Side-chain substitutions in a minibinder against a bacterial BFN domain-containing protein

The site on this bacterial BFN domain-containing protein posed a mixed chemical problem. Its strands, helices and loops placed nonpolar side chains among polar and charged ones, so a binder had to cover greasy surface without depriving polar groups of partners.

Target sequence: MNTSVIQVTVKGVMPTVNGCAVFLGNDDKVFVIYVDHSVGNAISMAINGVKKERPLTHDLISSMLIGLEAKISRIVINDKQESTFFARIFIEMSNEVDTKIIELDARPSDSIVLSLQNNVPIYVAEQVFTTTEDMSSILERVLKQQSDEQEGK

Starting 67-residue minibinder: REDFILKTKLDDDGNVKYIIETEKDFKAVIYFLKEELGDKEFSEEIEKAWEENKDKEDKEVYFPSPQ

Predicted complex (target, then binder):
Amino acid sequence: MNTSVIQVTVKGVMPTVNGCAVFLGNDDKVFVIYVDHSVGNAISMAINGVKKERPLTHDLISSMLIGLEAKISRIVINDKQESTFFARIFIEMSNEVDTKIIELDARPSDSIVLSLQNNVPIYVAEQVFTTTEDMSSILERVLKQQSDEQEGK
Amino acid sequence: REDFILKTKLDDDGNVKYIIETEKDFKAVIYFLKEELGDKEFSEEIEKAWEENKDKEDKEVYFPSPQ
Repeated sequence: MNTSVIQVTVKGVMPTVNGCAVFLGNDDKVFVIYVDHSVGNAISMAINGVKKERPLTHDLISSMLIGLEAKISRIVINDKQESTFFARIFIEMSNEVDTKIIELDARPSDSIVLSLQNNVPIYVAEQVFTTTEDMSSILERVLKQQSDEQEGK
Repeated sequence: REDFILKTKLDDDGNVKYIIETEKDFKAVIYFLKEELGDKEFSEEIEKAWEENKDKEDKEVYFPSPQ
């Protein structure tokens, strides 16, 4: 079975009561993933290009990969079950003899941080992407509702 | 850049601050919080912050901390 992927980027991050909403998409569609506050902050720091003591875990992972002469090649958000998304991180390890590809199951939230920190692409499986709600037109829906309430005609 | 994307920046203590710059973004944020998440209390805090700052020259409204 051929598995098609769609490349997305982080379009924004918005705080919520329980964490952060992370908006992912392309020119056609934007969808949302909910993450905890600490990962949302890490995503925001990565977007701004700032490395600070918070969060140390993702920075440590990136440093470990460098020390092991390994690098992340890409991440894929490959599945969704109910409201939960799943991801894989693809890691390339090269030595003098061989190159190996390692696939790790990971939370999309952690994967996104690592993608941004390592400047690698984020992909979404096409079947997952097509099932998500498009959030890019939220304002258009609000303006439509406002019009219906006020105009009367 | 997309009008949908909210800006962020760090303060002097390294805390992330989220910024609403336009009325379009404000309405989208409020709709999302109220209709998609049901976060009425947080949305009311943002409405208050917006109302207090919408007529000022700097035009940036910071999200209140959800802590």

All structures and effects on binding were computed rather than measured, and reflected a prediction model's assessment of the interface. Each trial made substitutions in the best binder so far, called the parent, and was compared with it.

In trial 1, with Y18F/D39E/F63Y, predicted binding became far worse. Binder Tyr18 had hydrogen-bonded to target Ser44, while binder Asp39 had touched target Val17 and binder Phe63 target Met14 and Pro15. The variant could not be placed reliably. Losing the Tyr18 hydroxyl was one possible cause.

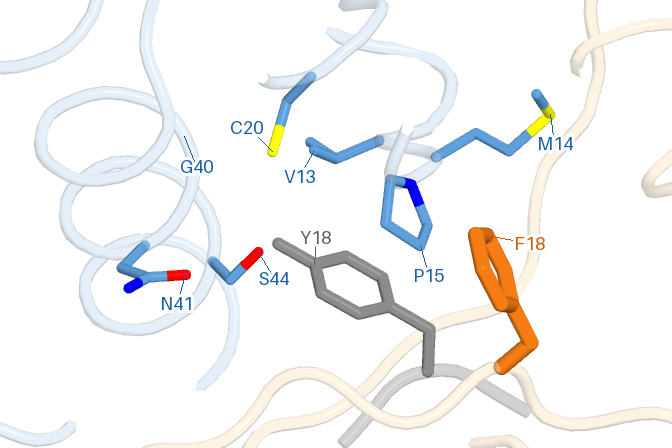
Y18F overlaid on the parent's pose, with the old side chain gray, the new one orange and target residues, including Pro15, Asn41 and Ser44, blue. Throughout, dashed lines are the polar contacts of just the one model drawn; the description keeps to bonds found in a majority of the models.

Trial 2 assessed T8M/F32W, whose computed binding was far weaker than the parent's. Binder Thr8 had hydrogen-bonded to target Asn48, and binder Phe32 had nestled against target Met14, Ala21, Phe23 and Tyr34. No dependable pose emerged, perhaps because either larger side chain crowded its site.

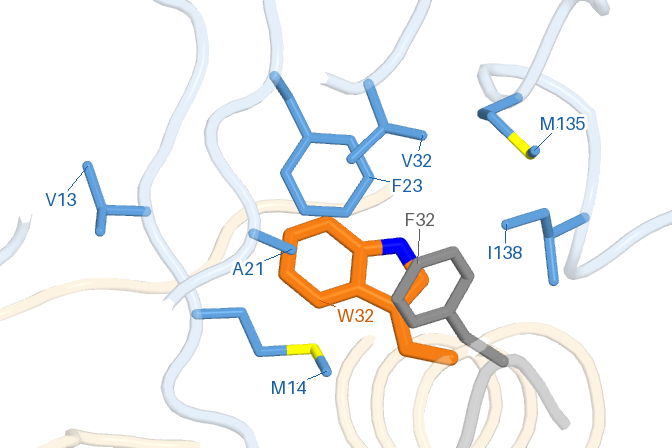
F32W overlaid on the parent's pose near target Met14, Ala21 and Phe23.

In trial 3, E2K/D3N/T8V was predicted to benefit binding. Binder loop positions 2 and 3, previously without steady contacts, now reached target Leu143 and Lys11, respectively. On the binder's first strand, Val8 traded threonine's hydrogen bond for packing against target Asn48 and Val50 while keeping Ser44. A nonpolar group of similar shape plausibly suited that spot, although its contribution was not isolated. All three substitutions were carried forward.

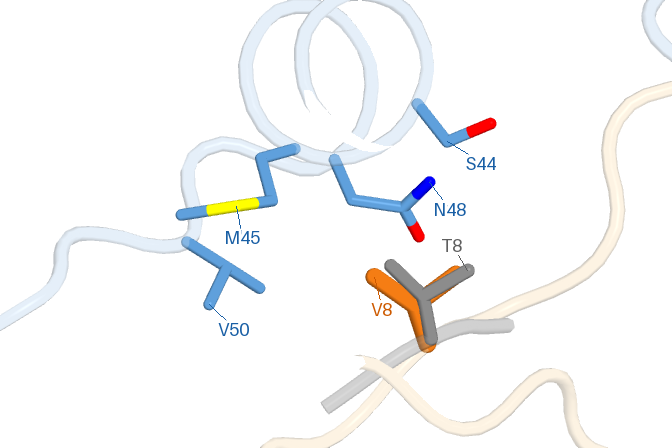
T8V, with the old binder overlaid on the new pose, near target Ser44, Asn48 and Val50.

The E36D variant of trial 4 was predicted to bind worse. In the binder's first helix, Glu36 had formed a salt bridge with target Arg141. Aspartate kept a contact with target Ile138 but lost the bridge, probably because it was one methylene shorter.

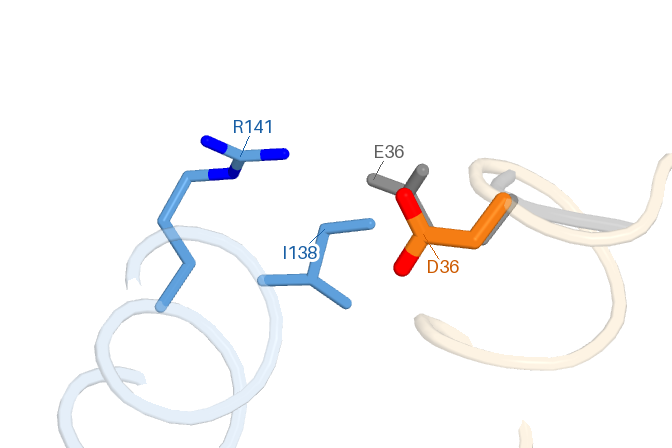
E36D beside target Ile138 and Arg141.

Swapped into the parent in trial 5, K2N/D39E left modelled binding about the same. Binder Asn2 only grazed target Leu143, whereas binder loop residue Glu39 gained packing and a backbone hydrogen bond at target Val17. These effects may have been small or offsetting, and the parent was retained.

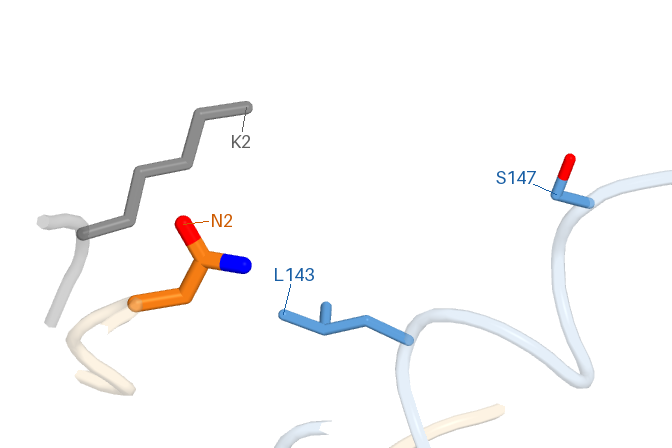
K2N near target Leu143 and Ser147.

When the binder took on F4Y/K7L/P66Q in trial 6, its predicted engagement was severely impaired. Binder Phe4 had paired its backbone with target Lys11 and Val13 and packed against target Met14, Val142 and Gln146. Binder Lys7 and Pro66 had made only glancing contacts. Burying a new hydroxyl at position 4 may have been costly, but no reliable pose was available to support this.

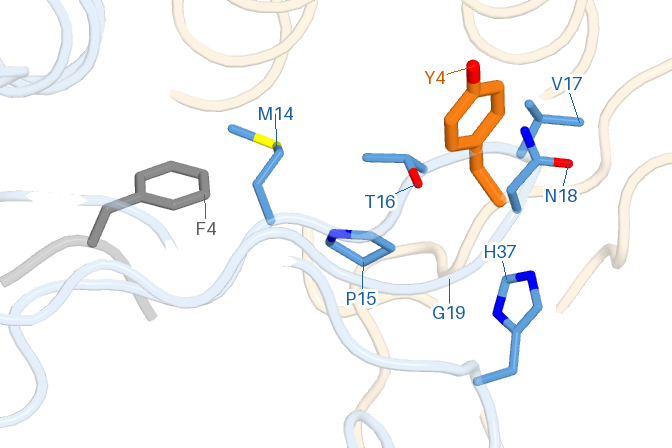
F4Y overlaid on the parent's pose near target Met14, Pro15 and Thr16.

With F4M/V29R in trial 7, computed binding fell sharply, and the binder's placement became uncertain. Both replaced residues had rested on target Met14. Removing an aromatic ring or bringing a charge to this nonpolar patch could each have been responsible.

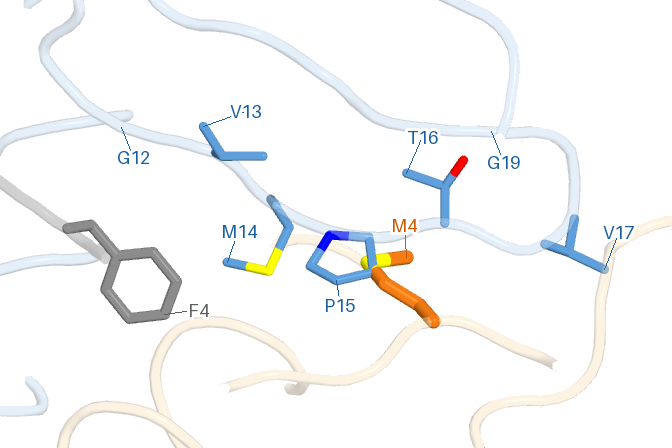
F4M overlaid on the parent's pose near target Val13, Met14 and Pro15.

Trial 8 examined Y31L, whose predicted binding was stronger than the parent's. Binder Tyr31, in the first helix, had hydrogen-bonded to target Arg141 and also touched target Val142 and Gln145. Leucine kept only packing against Arg141, but binder Glu35 gained a salt bridge to that arginine and binder Glu36 reached target Met135. The smaller side chain may have let its neighbors settle closer. Y31L was carried forward.

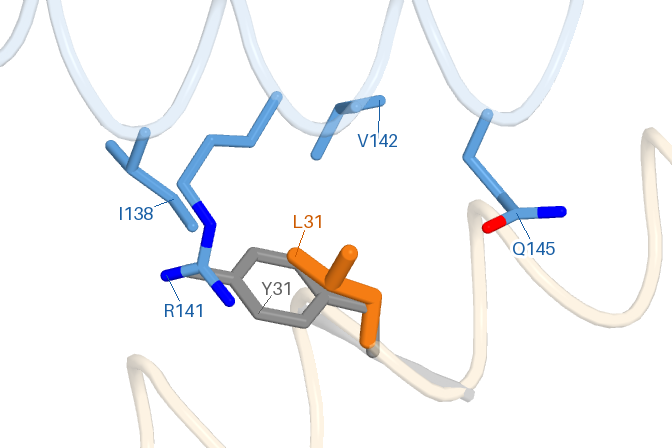
Y31L among target Arg141, Val142 and Gln145.

In trial 9, L31D/L37T was very harmful to modelled binding. Binder Asp31 lost the packing against target Arg141, and binder Thr37 lost target Thr16 and Tyr34. Shorter, more polar side chains apparently could not replace the two leucines, though their separate costs were unknown.

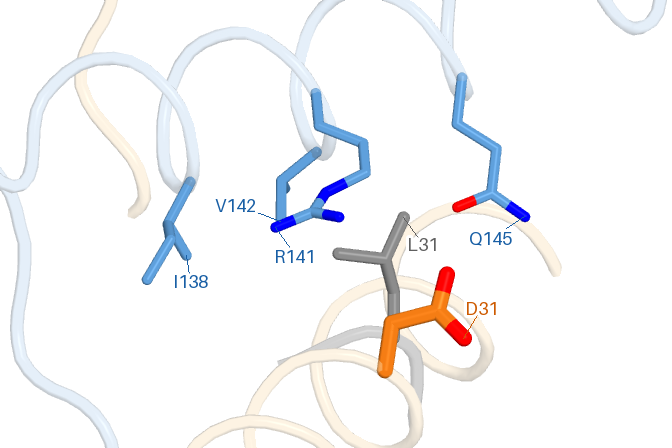
L31D near target Arg141 and Gln145.

The K2E/V8P/A28G variant of trial 10 was predicted to bind far worse. Binder position 2 remained peripheral, and binder Gly28 loosened alanine's packing against target Val142 and Gln145. Binder Pro8 kept valine's contacts, but binder Leu6 lost its backbone hydrogen bond to target Asn48, and binder Leu10 and Val16 lost packing. Proline, which lacks an amide hydrogen, may have distorted the strand.

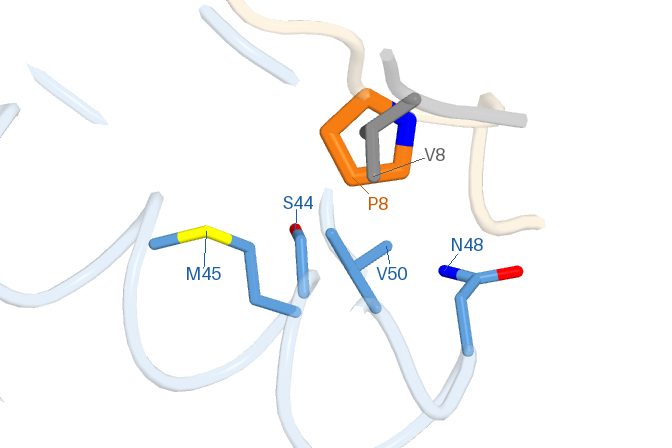
V8P among target Ser44, Met45, Asn48 and Val50.

Introduced in trial 11, K2P/L31Y impaired predicted binding. Binder Pro2 made no steady contact, and the restored tyrosine lay against target Ile138 and Val142 instead of Arg141. Binder Phe4 exchanged target Val142 and Gln146 for Phe23. The result agreed with the earlier preference for leucine at position 31, although proline may have contributed.

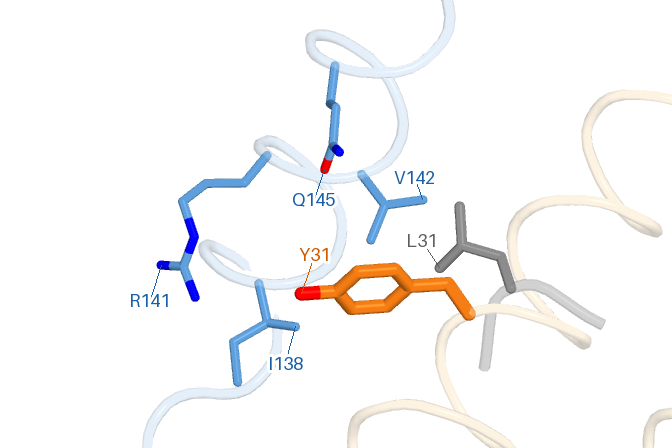
L31Y near target Ile138, Arg141 and Val142.

Once the binder carried L37M in trial 12, its expected engagement was greatly reduced. Methionine kept target Tyr34 but lost target Thr16, and neighboring binder Glu36 lost target Met135. Branched leucine seemed to fill this site better than a flexible, unbranched chain.

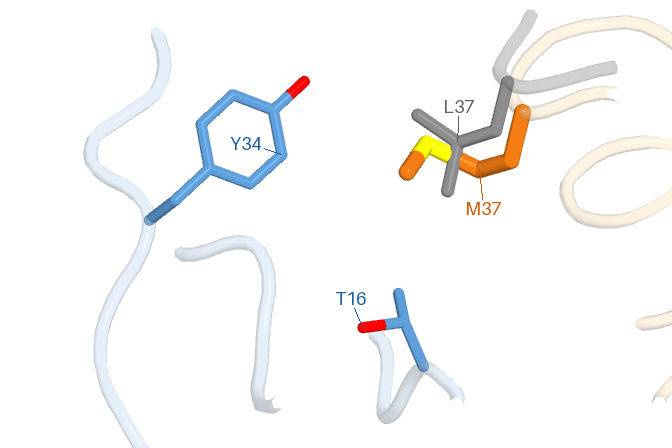
L37M beside target Thr16 and Tyr34.

With A28G/V29Y in trial 13, predicted binding improved. Binder Val29 had touched target Met14, whereas tyrosine lay against target Pro15 and hydrogen-bonded to its backbone. Binder Gly28 only brushed target Val142 and Gln145, but binder Phe4, Ile5 and Val8 gained contacts with target Leu143, Val13 and Met45, respectively. Tyrosine may have supplied an anchor while glycine made room, though neither was tested alone. Both were carried forward.

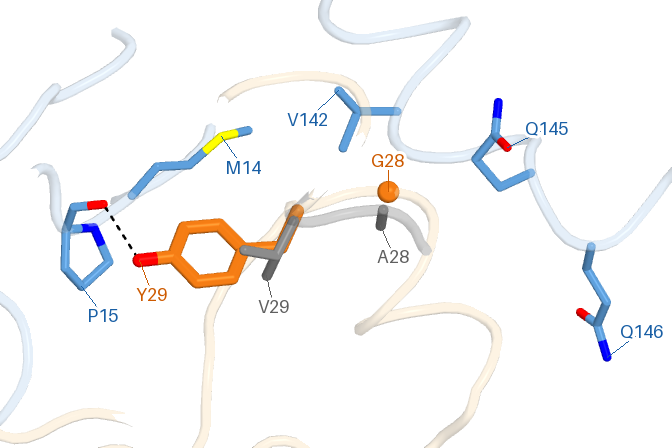
A28G/V29Y near target Met14, Pro15, Val142 and Gln145.

Trial 14 assessed I5T/Y18E/F32Y, whose modelled binding was far weaker than the parent's, with no trustworthy pose. Binder Ile5 had covered target Gly12, Val13 and Ile47, binder Tyr18 had hydrogen-bonded to target Asn41 and Ser44, and binder Phe32 had covered target Met14, Ala21 and Phe23. Each substitution added polarity at a packed position, so any could have been costly.

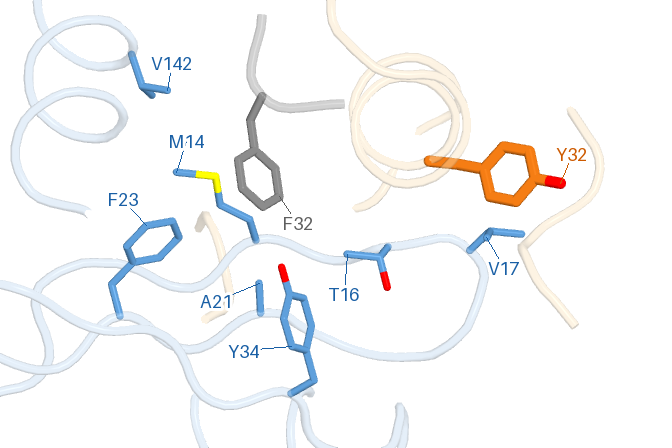
F32Y overlaid on the parent's pose near target Met14, Ala21 and Phe23.

In trial 15, E23Y/F42I was highly detrimental to computed binding. Binder position 23 went from no steady contact to skimming target Glu149, and Ile42 in the binder's second helix kept phenylalanine's partners, target Thr16 and Val17. The contacts did not explain the loss.

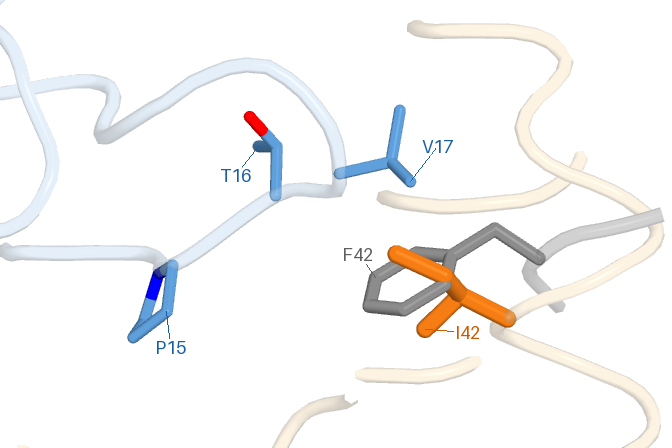
F42I beside target Pro15, Thr16 and Val17.

The L10I/K27Y/E35K variant of trial 16 was predicted to bind far worse and could not be positioned with confidence. Binder Leu10 had touched target Val50, and binder Lys27 target Gln145. Binder Glu35 had paired with target Arg141, making charge reversal a plausible but unisolated cause.

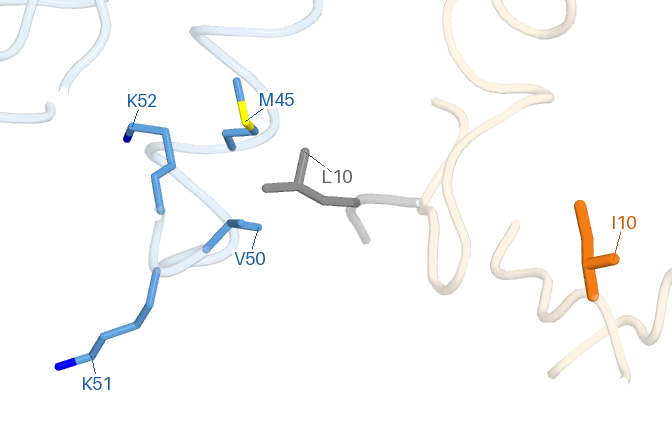
L10I overlaid on the parent's pose near target Met45, Val50 and Lys52.

Placed in the parent in trial 17, L37F weakened predicted binding. Phenylalanine retained target Thr16 and Tyr34, and binder Leu33 gained a contact with that threonine. The contacts offered no clear explanation, although the larger, flat ring may have fitted less well.

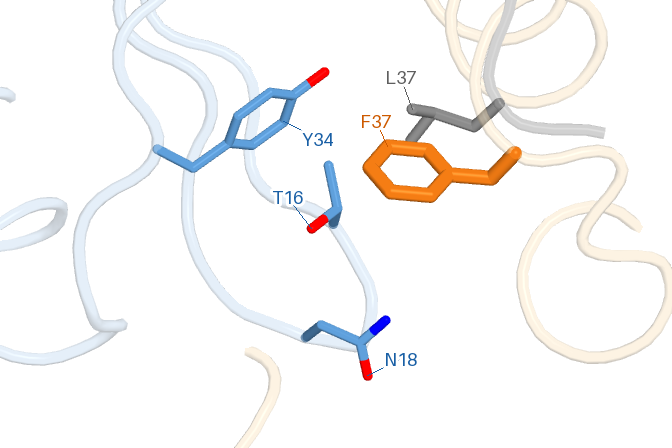
L37F beside target Thr16, Asn18 and Tyr34.

The best design overall came from trial 13. It carried E2K/D3N/T8V/A28G/V29Y/Y31L, had a confidently modelled interface and was predicted to bind far better than the starting design.

Final sequence: RKNFILKVKLDDDGNVKYIIETEKDFKGYILFLKEELGDKEFSEEIEKAWEENKDKEDKEVYFPSPQ

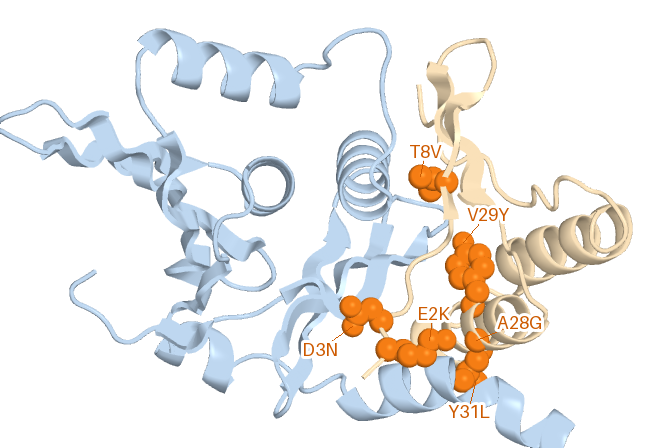
The final complex, with the target pale blue, the binder pale orange and side chains that differ from the start as orange spheres.

Overall, the predictions favored a nonpolar center, with binder Phe4 and Phe32 around target Met14 and binder Ile5 against target Val13. Beside it, binder Tyr18 and Tyr29 combined ring packing on target Pro15 with hydrogen bonds, while binder Val8 covered target Ser44, Met45 and Asn48. Near target Thr16, the preferred binder had Phe42 and Leu37, the latter outperforming both methionine and phenylalanine. Around target Arg141, the models favored leucine over tyrosine at binder position 31, alongside glutamates at 35 and 36, and disfavored shortening Glu36. Other changes to avoid, inferred less securely from combined substitutions, were added polarity or bulk at binder Phe4 and Phe32, proline in the binder's first strand, and a positive charge facing target Arg141.